Designing a minibinder against a winged helix-turn-helix regulator

A surface that mixes charged, aromatic and small side chains poses an awkward chemical problem. Burying a charge costs it the water around it, while covering a nonpolar patch pays only if the shapes agree. The site considered here, on a winged helix-turn-helix transcriptional regulator from Pseudomonadota, spreads arginines, aspartates, tyrosines and smaller residues over helices, strands and loops. Structures and outcomes are computed rather than measured, so every statement about binding is a prediction.

The target sequence is: MSERPRTRRSSDPKVLERVRPCSVARSLQIIGDKWSFLVLREAYFGVRRYDEMREKLGIASNVLADRLARLVDAGVFDRVPYGSGSRRCEYRFTDMGRALYKPMIVMMAWGDRWLNPDAAPLRLRHRTCGNDFTPQVVCSECKEPLKANETDYFLRYELSVP

The starting minibinder, of 81 residues, is: GRPRTPEDEEEDRFFDDMLMIFLIEAKDEEQAARIEAFANALFDFRDRGGSAEEAYEEMAAFAEEQGIDIDAALEEYERRQ

Folding the sequences together gives this model.
Amino acid sequence: MSERPRTRRSSDPKVLERVRPCSVARSLQIIGDKWSFLVLREAYFGVRRYDEMREKLGIASNVLADRLARLVDAGVFDRVPYGSGSRRCEYRFTDMGRALYKPMIVMMAWGDRWLNPDAAPLRLRHRTCGNDFTPQVVCSECKEPLKANETDYFLRYELSVP
Amino acid sequence: GRPRTPEDEEEDRFFDDMLMIFLIEAKDEEQAARIEAFANALFDFRDRGGSAEEAYEEMAAFAEEQGIDIDAALEEYERRQ
């Protein structure tokens, strides 16, 4: 086993295109469209029905239908009947879908800071401690804030390039 | 109307899935609006105790009127299962 970490960054587009095992790239195939991510945002605010999402997002009907189908196929949503006497299904988060909450609030905090510093429209309150909060991303081992220039990367296995 | 059974829930899921496939393939917002209006009417019929067999017949007739290939939509539904 190597004792020294090695920092490597691939700049070769062909390595990325050759289906390198990359969790970010695979995530983007599911949520890498702005409409897919904005649908997730509405769902976290409790919007679960197609017609309500269409109205709130101002999205073309066929685009919304396609994005919802992709999120169901990916396992982010389940389609479930709602309410006694309900005629339509609604989209409810799976465990996988609920896990996207953390990346979403981190993206919102980034957008508030850099894109909307004078008019951040939403505050988050943590029910457990009662305080308004901003999400922080920390190392799981030492709890210090993460910094890109203090991260080393190691491949779990060798990439095969034909 | 009548209380929903697990079979009713499965049947209504099928209809909702099929109608979403129609929406994905909609040619324009006018056709999408007609699909939504039809969906509302179909589920109102189901809520009043209308049979799944009759609902399917109405959906097939609607698809034909709209130029929607219901057999292709059914194949897509089966693929998504």

The starting design cannot be placed reliably on the target, and it serves as the first lead. Each design adds one mutation to the current lead and is compared with it. All mutated positions belong to the binder.

The mutation R to Y at position 80, in helix 4, is flagged as a predicted loss of affinity. It exchanges a flexible cation for an aromatic ring, but the binder has no dependable placement with either, so contacts cannot explain the loss. The starting design remains the lead.

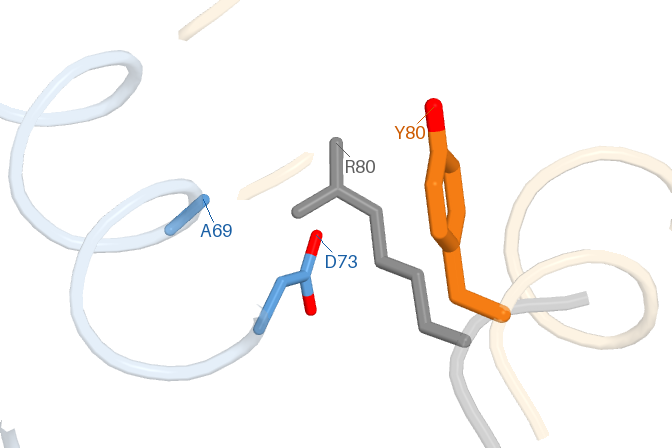
R to Y at binder position 80 near target A69 and D73, with the old side chain gray, the new one orange and target residues blue. Only one of the repeated predictions is pictured each time, with dashes for its possible hydrogen bonds; the description keeps to bonds found in a majority of the models.

For I to Y at position 24, in helix 1, the prediction is that binding deteriorates. Tyrosine is larger and more polar than isoleucine, but the docking is again too uncertain to say which property matters. The mutation is dropped.

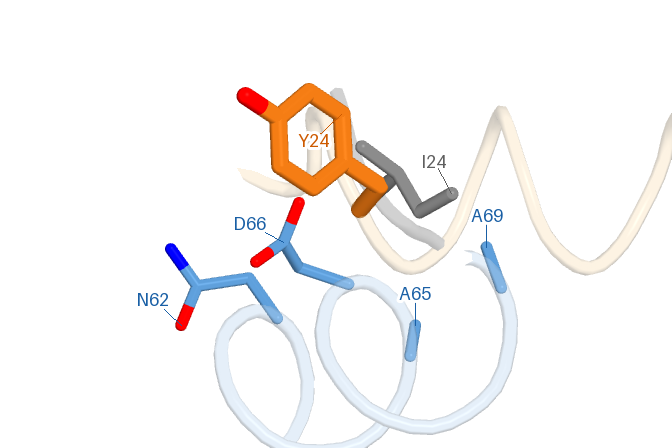
I to Y at binder position 24, with target N62, A65, D66 and A69.

Placed in the current lead, A to G at position 32 shifts predicted binding favorably. The binder now takes up a credible position, with G32 of helix 2 just grazing target S61. Glycine usually costs a helix some stability, so the gain suggests that removing the methyl group lets the two surfaces approach more closely. This design becomes the lead.

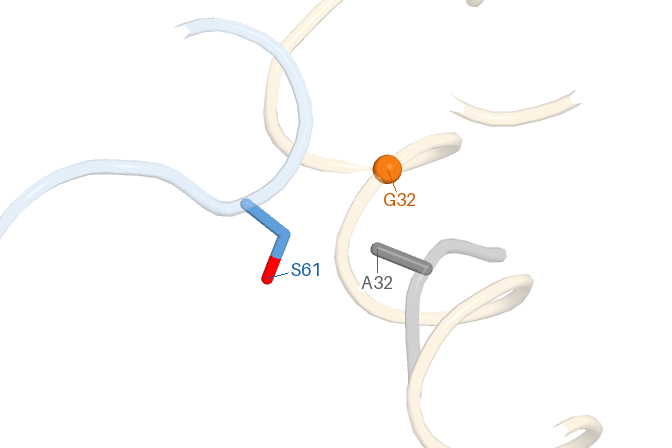
A to G at binder position 32, with target S61.

The variant with R to T at position 4 is predicted to be about as strong a binder as the current lead. From its loop, R4 hydrogen bonds to the backbone of target S86 and lies against target R87, close to a like charge. Threonine rests on target Y82 instead. The lost bond and the relieved repulsion may roughly cancel, and R4 is kept.

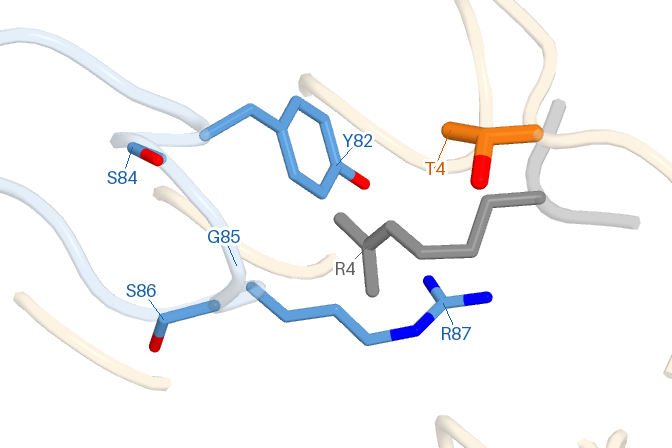
R to T at binder position 4, with target Y82, S84, G85, S86 and R87.

With D to H at position 16, the binder is predicted to hold the target far more tightly. The aspartate in helix 1 forms salt bridges with target R79 and R88. Histidine gives these up, lies against target R79, C89 and Y91, and hydrogen bonds to Y91. A ring that both covers these strand residues and offers a polar partner appears to suit them better than a carboxylate does.

The surrounding contacts also rearrange. Binder E9 reaches target P81, and binder R13 settles against target R79 despite their shared charge. Binder L23, I24 and D47 lose their packing against target S61, A69 and R87, respectively. H16 is carried forward.

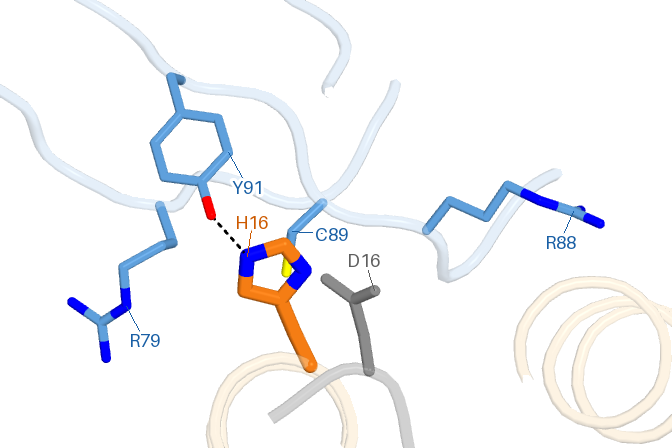
D to H at binder position 16, with target R79, R88, C89 and Y91.

In the variant with L to V at position 23, the modelled interaction is weakened. Leucine in helix 1 rests on target Y50 and A65, whereas the shorter valine meets S61 and A65 and no longer reaches the aromatic ring. Binder E9 also leaves target P81, binder E29 loses its salt bridge with target R54, and binder N40 loses a backbone hydrogen bond to target R88. Leucine's reach probably helps seat the whole binder, and it is retained.

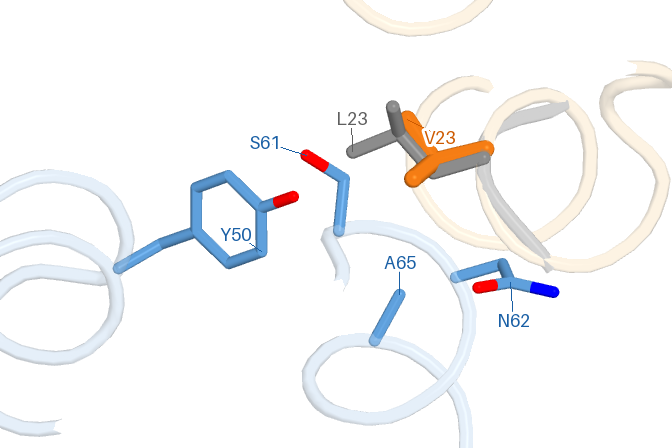
L to V at binder position 23, with target Y50, S61, N62 and A65.

The mutation G to S at position 32 registers as a large predicted loss of affinity. Serine, like glycine, only brushes target S61. Binder E36 gains a hydrogen bond to S61 and binder R4 meets target P81, but the bridge from E29 to target R54 disappears, as does the packing of D47 against target S86. Since both alanine and serine fare worse than glycine, the likely reason is that even a small side chain obstructs the fit. G32 stays.

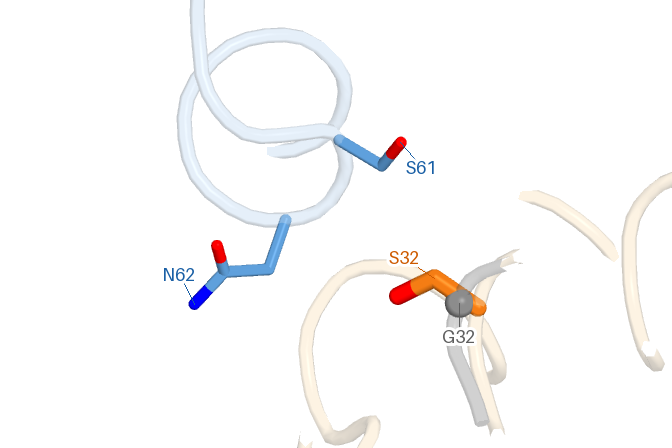
G to S at binder position 32, with target S61 and N62.

For E to A at position 9, predicted binding holds steady. Glutamate in helix 1 lies against target P81, which alanine scarcely reaches, and binder D47 no longer rests on target S86. Neither contact seems to contribute much here, and the lead is unchanged.

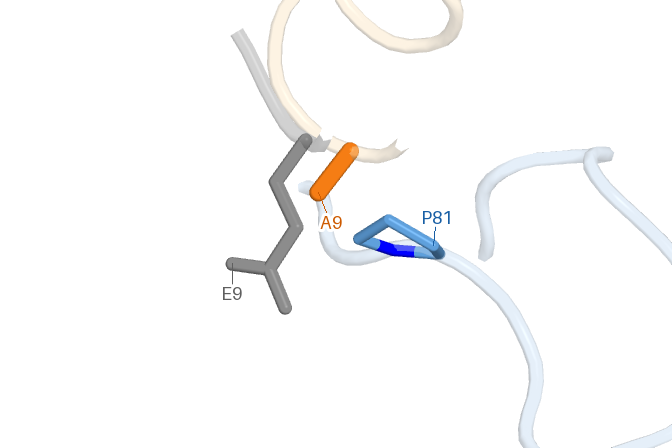
E to A at binder position 9, with target P81.

Introduced into the current lead, E to Q at position 29 shifts predicted binding very unfavorably. The glutamate in helix 2 forms a salt bridge with target R54, rests on A60 and hydrogen bonds to the backbone of S61. With glutamine, the binder can no longer be placed reliably. The two side chains are nearly the same size, which points to the charged carboxylate as the essential feature. E29 is kept.

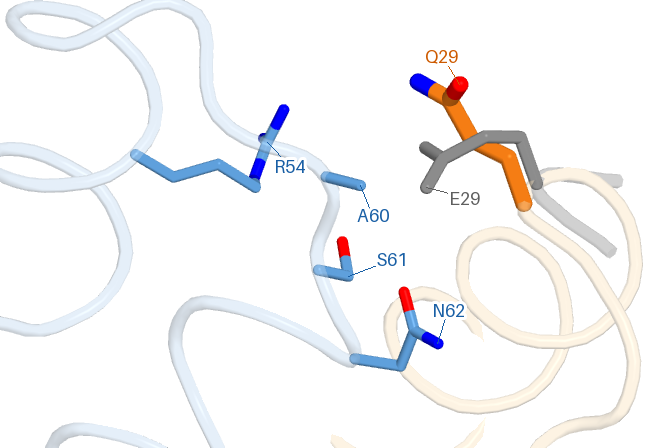
E to Q at binder position 29, with target R54, A60, S61 and N62.

The variant with D to G at position 17 is expected to be much the weaker binder. D17 in helix 1 forms a salt bridge with target R79, and with glycine the docking becomes uncertain altogether. Losing the charge pair is a plausible cause, although glycine may also loosen the helix, and this design cannot separate the two effects. The aspartate remains.

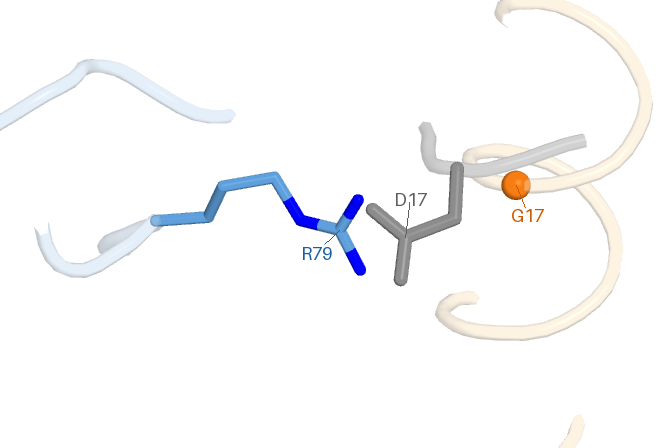
D to G at binder position 17, with target R79.

With R to G at position 13, the binder is predicted to hold the target more loosely. Arginine in helix 1 lies against target R79, while glycine only skims R79 and C89. Binder M20 gains contact with target L68, but E29 loses its hold on target R54, A60 and S61. The arginine's packing, or its support of the helix, apparently outweighs the repulsion between like charges. R13 is retained.

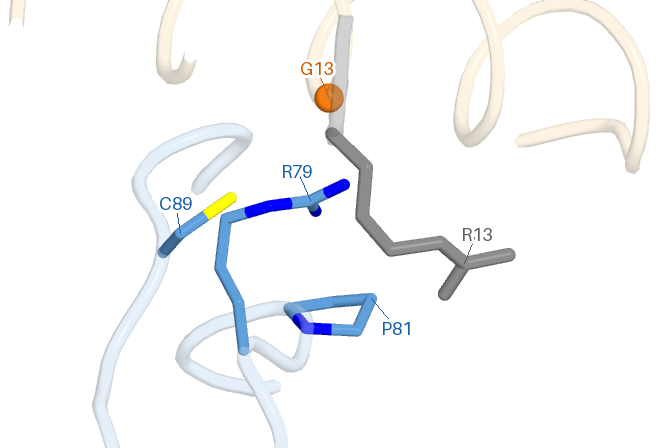
R to G at binder position 13, with target R79, P81 and C89.

In the variant with R to L at position 46, the modelled interaction is strengthened. The arginine in helix 2 presses against target R87, bringing positive charges together, and makes a backbone hydrogen bond with it. Leucine keeps the packing without the charge or that bond. Binder E11 gains a salt bridge with R87 and D47 a hydrogen bond to target S86, while R4 loses its bond to the S86 backbone. A neutral neighbor probably leaves R87 freer to pair with an acid. This design becomes the lead.

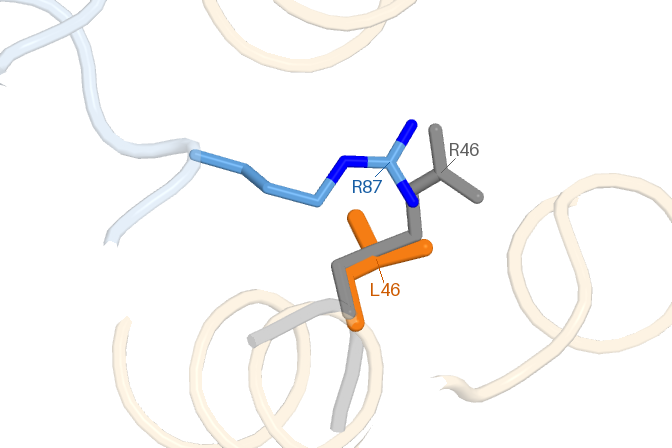
R to L at binder position 46, with target R87.

The mutation R to L at position 4 is marked as a predicted loss of affinity. R4 lies against target R87, whereas leucine makes only glancing contact with S86 and R87. Binder D8 gains packing and a backbone hydrogen bond with R87, but binder R2 comes near that same positive charge, and D47 loses its hydrogen bond to target S86. Threonine is tolerated here in an earlier lead, so arginine itself may not be required, and the cost may lie in this rearrangement. R4 stays.

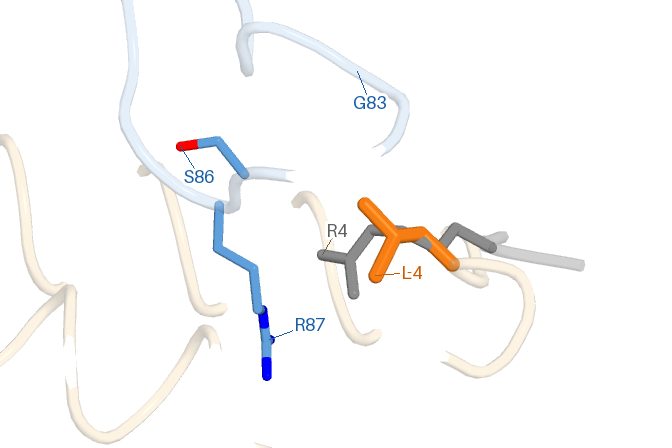
R to L at binder position 4, with target G83, S86 and R87.

For D to S at position 12, the prediction is that binding holds steady. Aspartate in helix 1 contacts target P81 and R87 and forms a salt bridge with the latter. Serine stays against R87 and hydrogen bonds to both its side chain and its backbone. Binder D8 also engages R87, while R4 moves away from that charge and regains its bond to the target S86 backbone. These gains seem to offset the lost bridge, and the lead keeps D12.

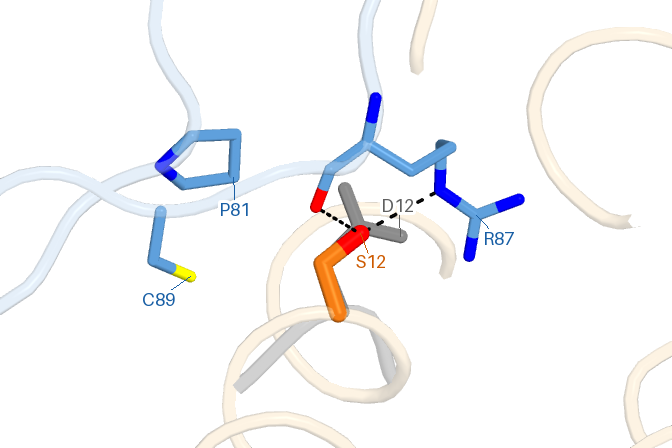
D to S at binder position 12, with target P81, R87 and C89.

Placed in the lead that now carries L46, E to A at position 9 leaves predicted binding about where it is. Contact with target P81 again dwindles to a light touch, supporting the view that this glutamate contributes little. The mutation is not adopted.

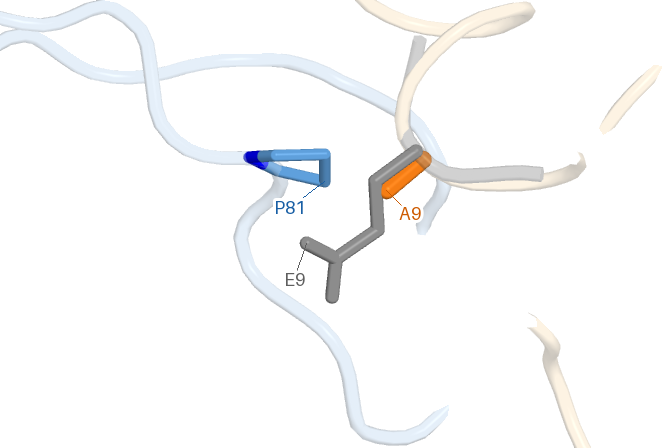
E to A at binder position 9 in the lead carrying L46, with target P81.

The variant with A to S at position 37 is predicted to be neither stronger nor weaker. Neither residue at this helix 2 position makes lasting contact with the target, so the added hydroxyl has no evident partner there. A37 is kept.

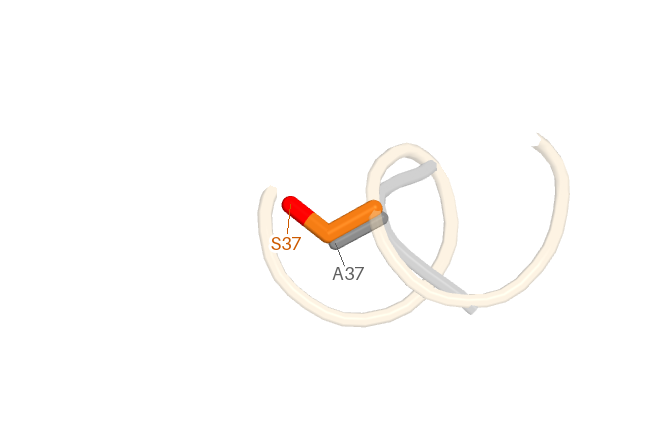
A to S at binder position 37, with no target residue close enough to be drawn.

With R to E at position 48, the binder is expected to hold the target much as the current lead does. Neither side chain engages the target steadily from this part of helix 2. Adding negative charge without a nearby partner appears to achieve little, even against an arginine-rich site, and the lead is unchanged.

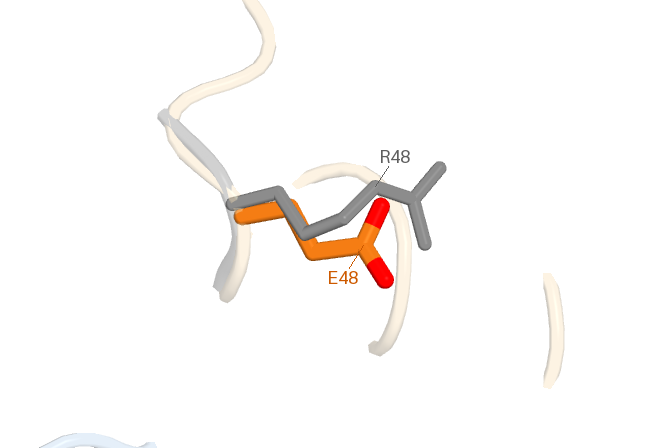
R to E at binder position 48, with no target residue close enough to be drawn.

The best design overall carries A to G at position 32, D to H at position 16 and R to L at position 46. It is predicted to bind far better than the starting design, through a confidently modelled interface.

Its sequence is: GRPRTPEDEEEDRFFHDMLMIFLIEAKDEEQGARIEAFANALFDFLDRGGSAEEAYEEMAAFAEEQGIDIDAALEEYERRQ

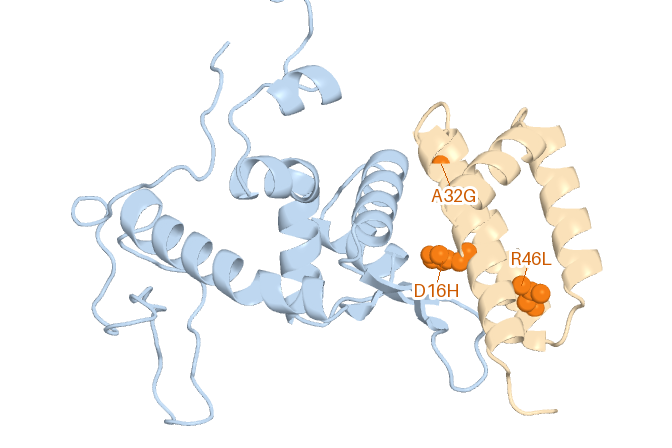
The final complex, with the target pale blue, the binder pale orange and the side chains that differ from the start as orange spheres.

Against this target, the predictions favor acids placed directly opposite particular arginines, above all binder E29 at target R54 and binder D17 at target R79. They also favor histidine at position 16 against target R79, C89 and Y91, a side chain with leucine's reach at position 23 against target Y50 and A65, and glycine at position 32 beside target S61. Near target R87, neutral leucine at position 46 is preferred to arginine.

Other modelled contacts complete the interface, although no mutation tests them. Binder M20 covers target Y50 and A65, E36 engages Y50 and R54, and E11, N40, F43, D44 and D47 gather around the target loop from S86 to R88. Positions 9, 12, 37 and 48 tolerate the substitutions tried.

The predictions argue against neutralizing E29, shortening L23, adding a side chain at position 32 or putting glycine at positions 13 or 17. They also caution against designing by charge alone, since histidine outperforms a salt-bridging aspartate at position 16, and the arginines at positions 4 and 13 fare better than leucine and glycine, respectively, despite lying beside arginines of the target.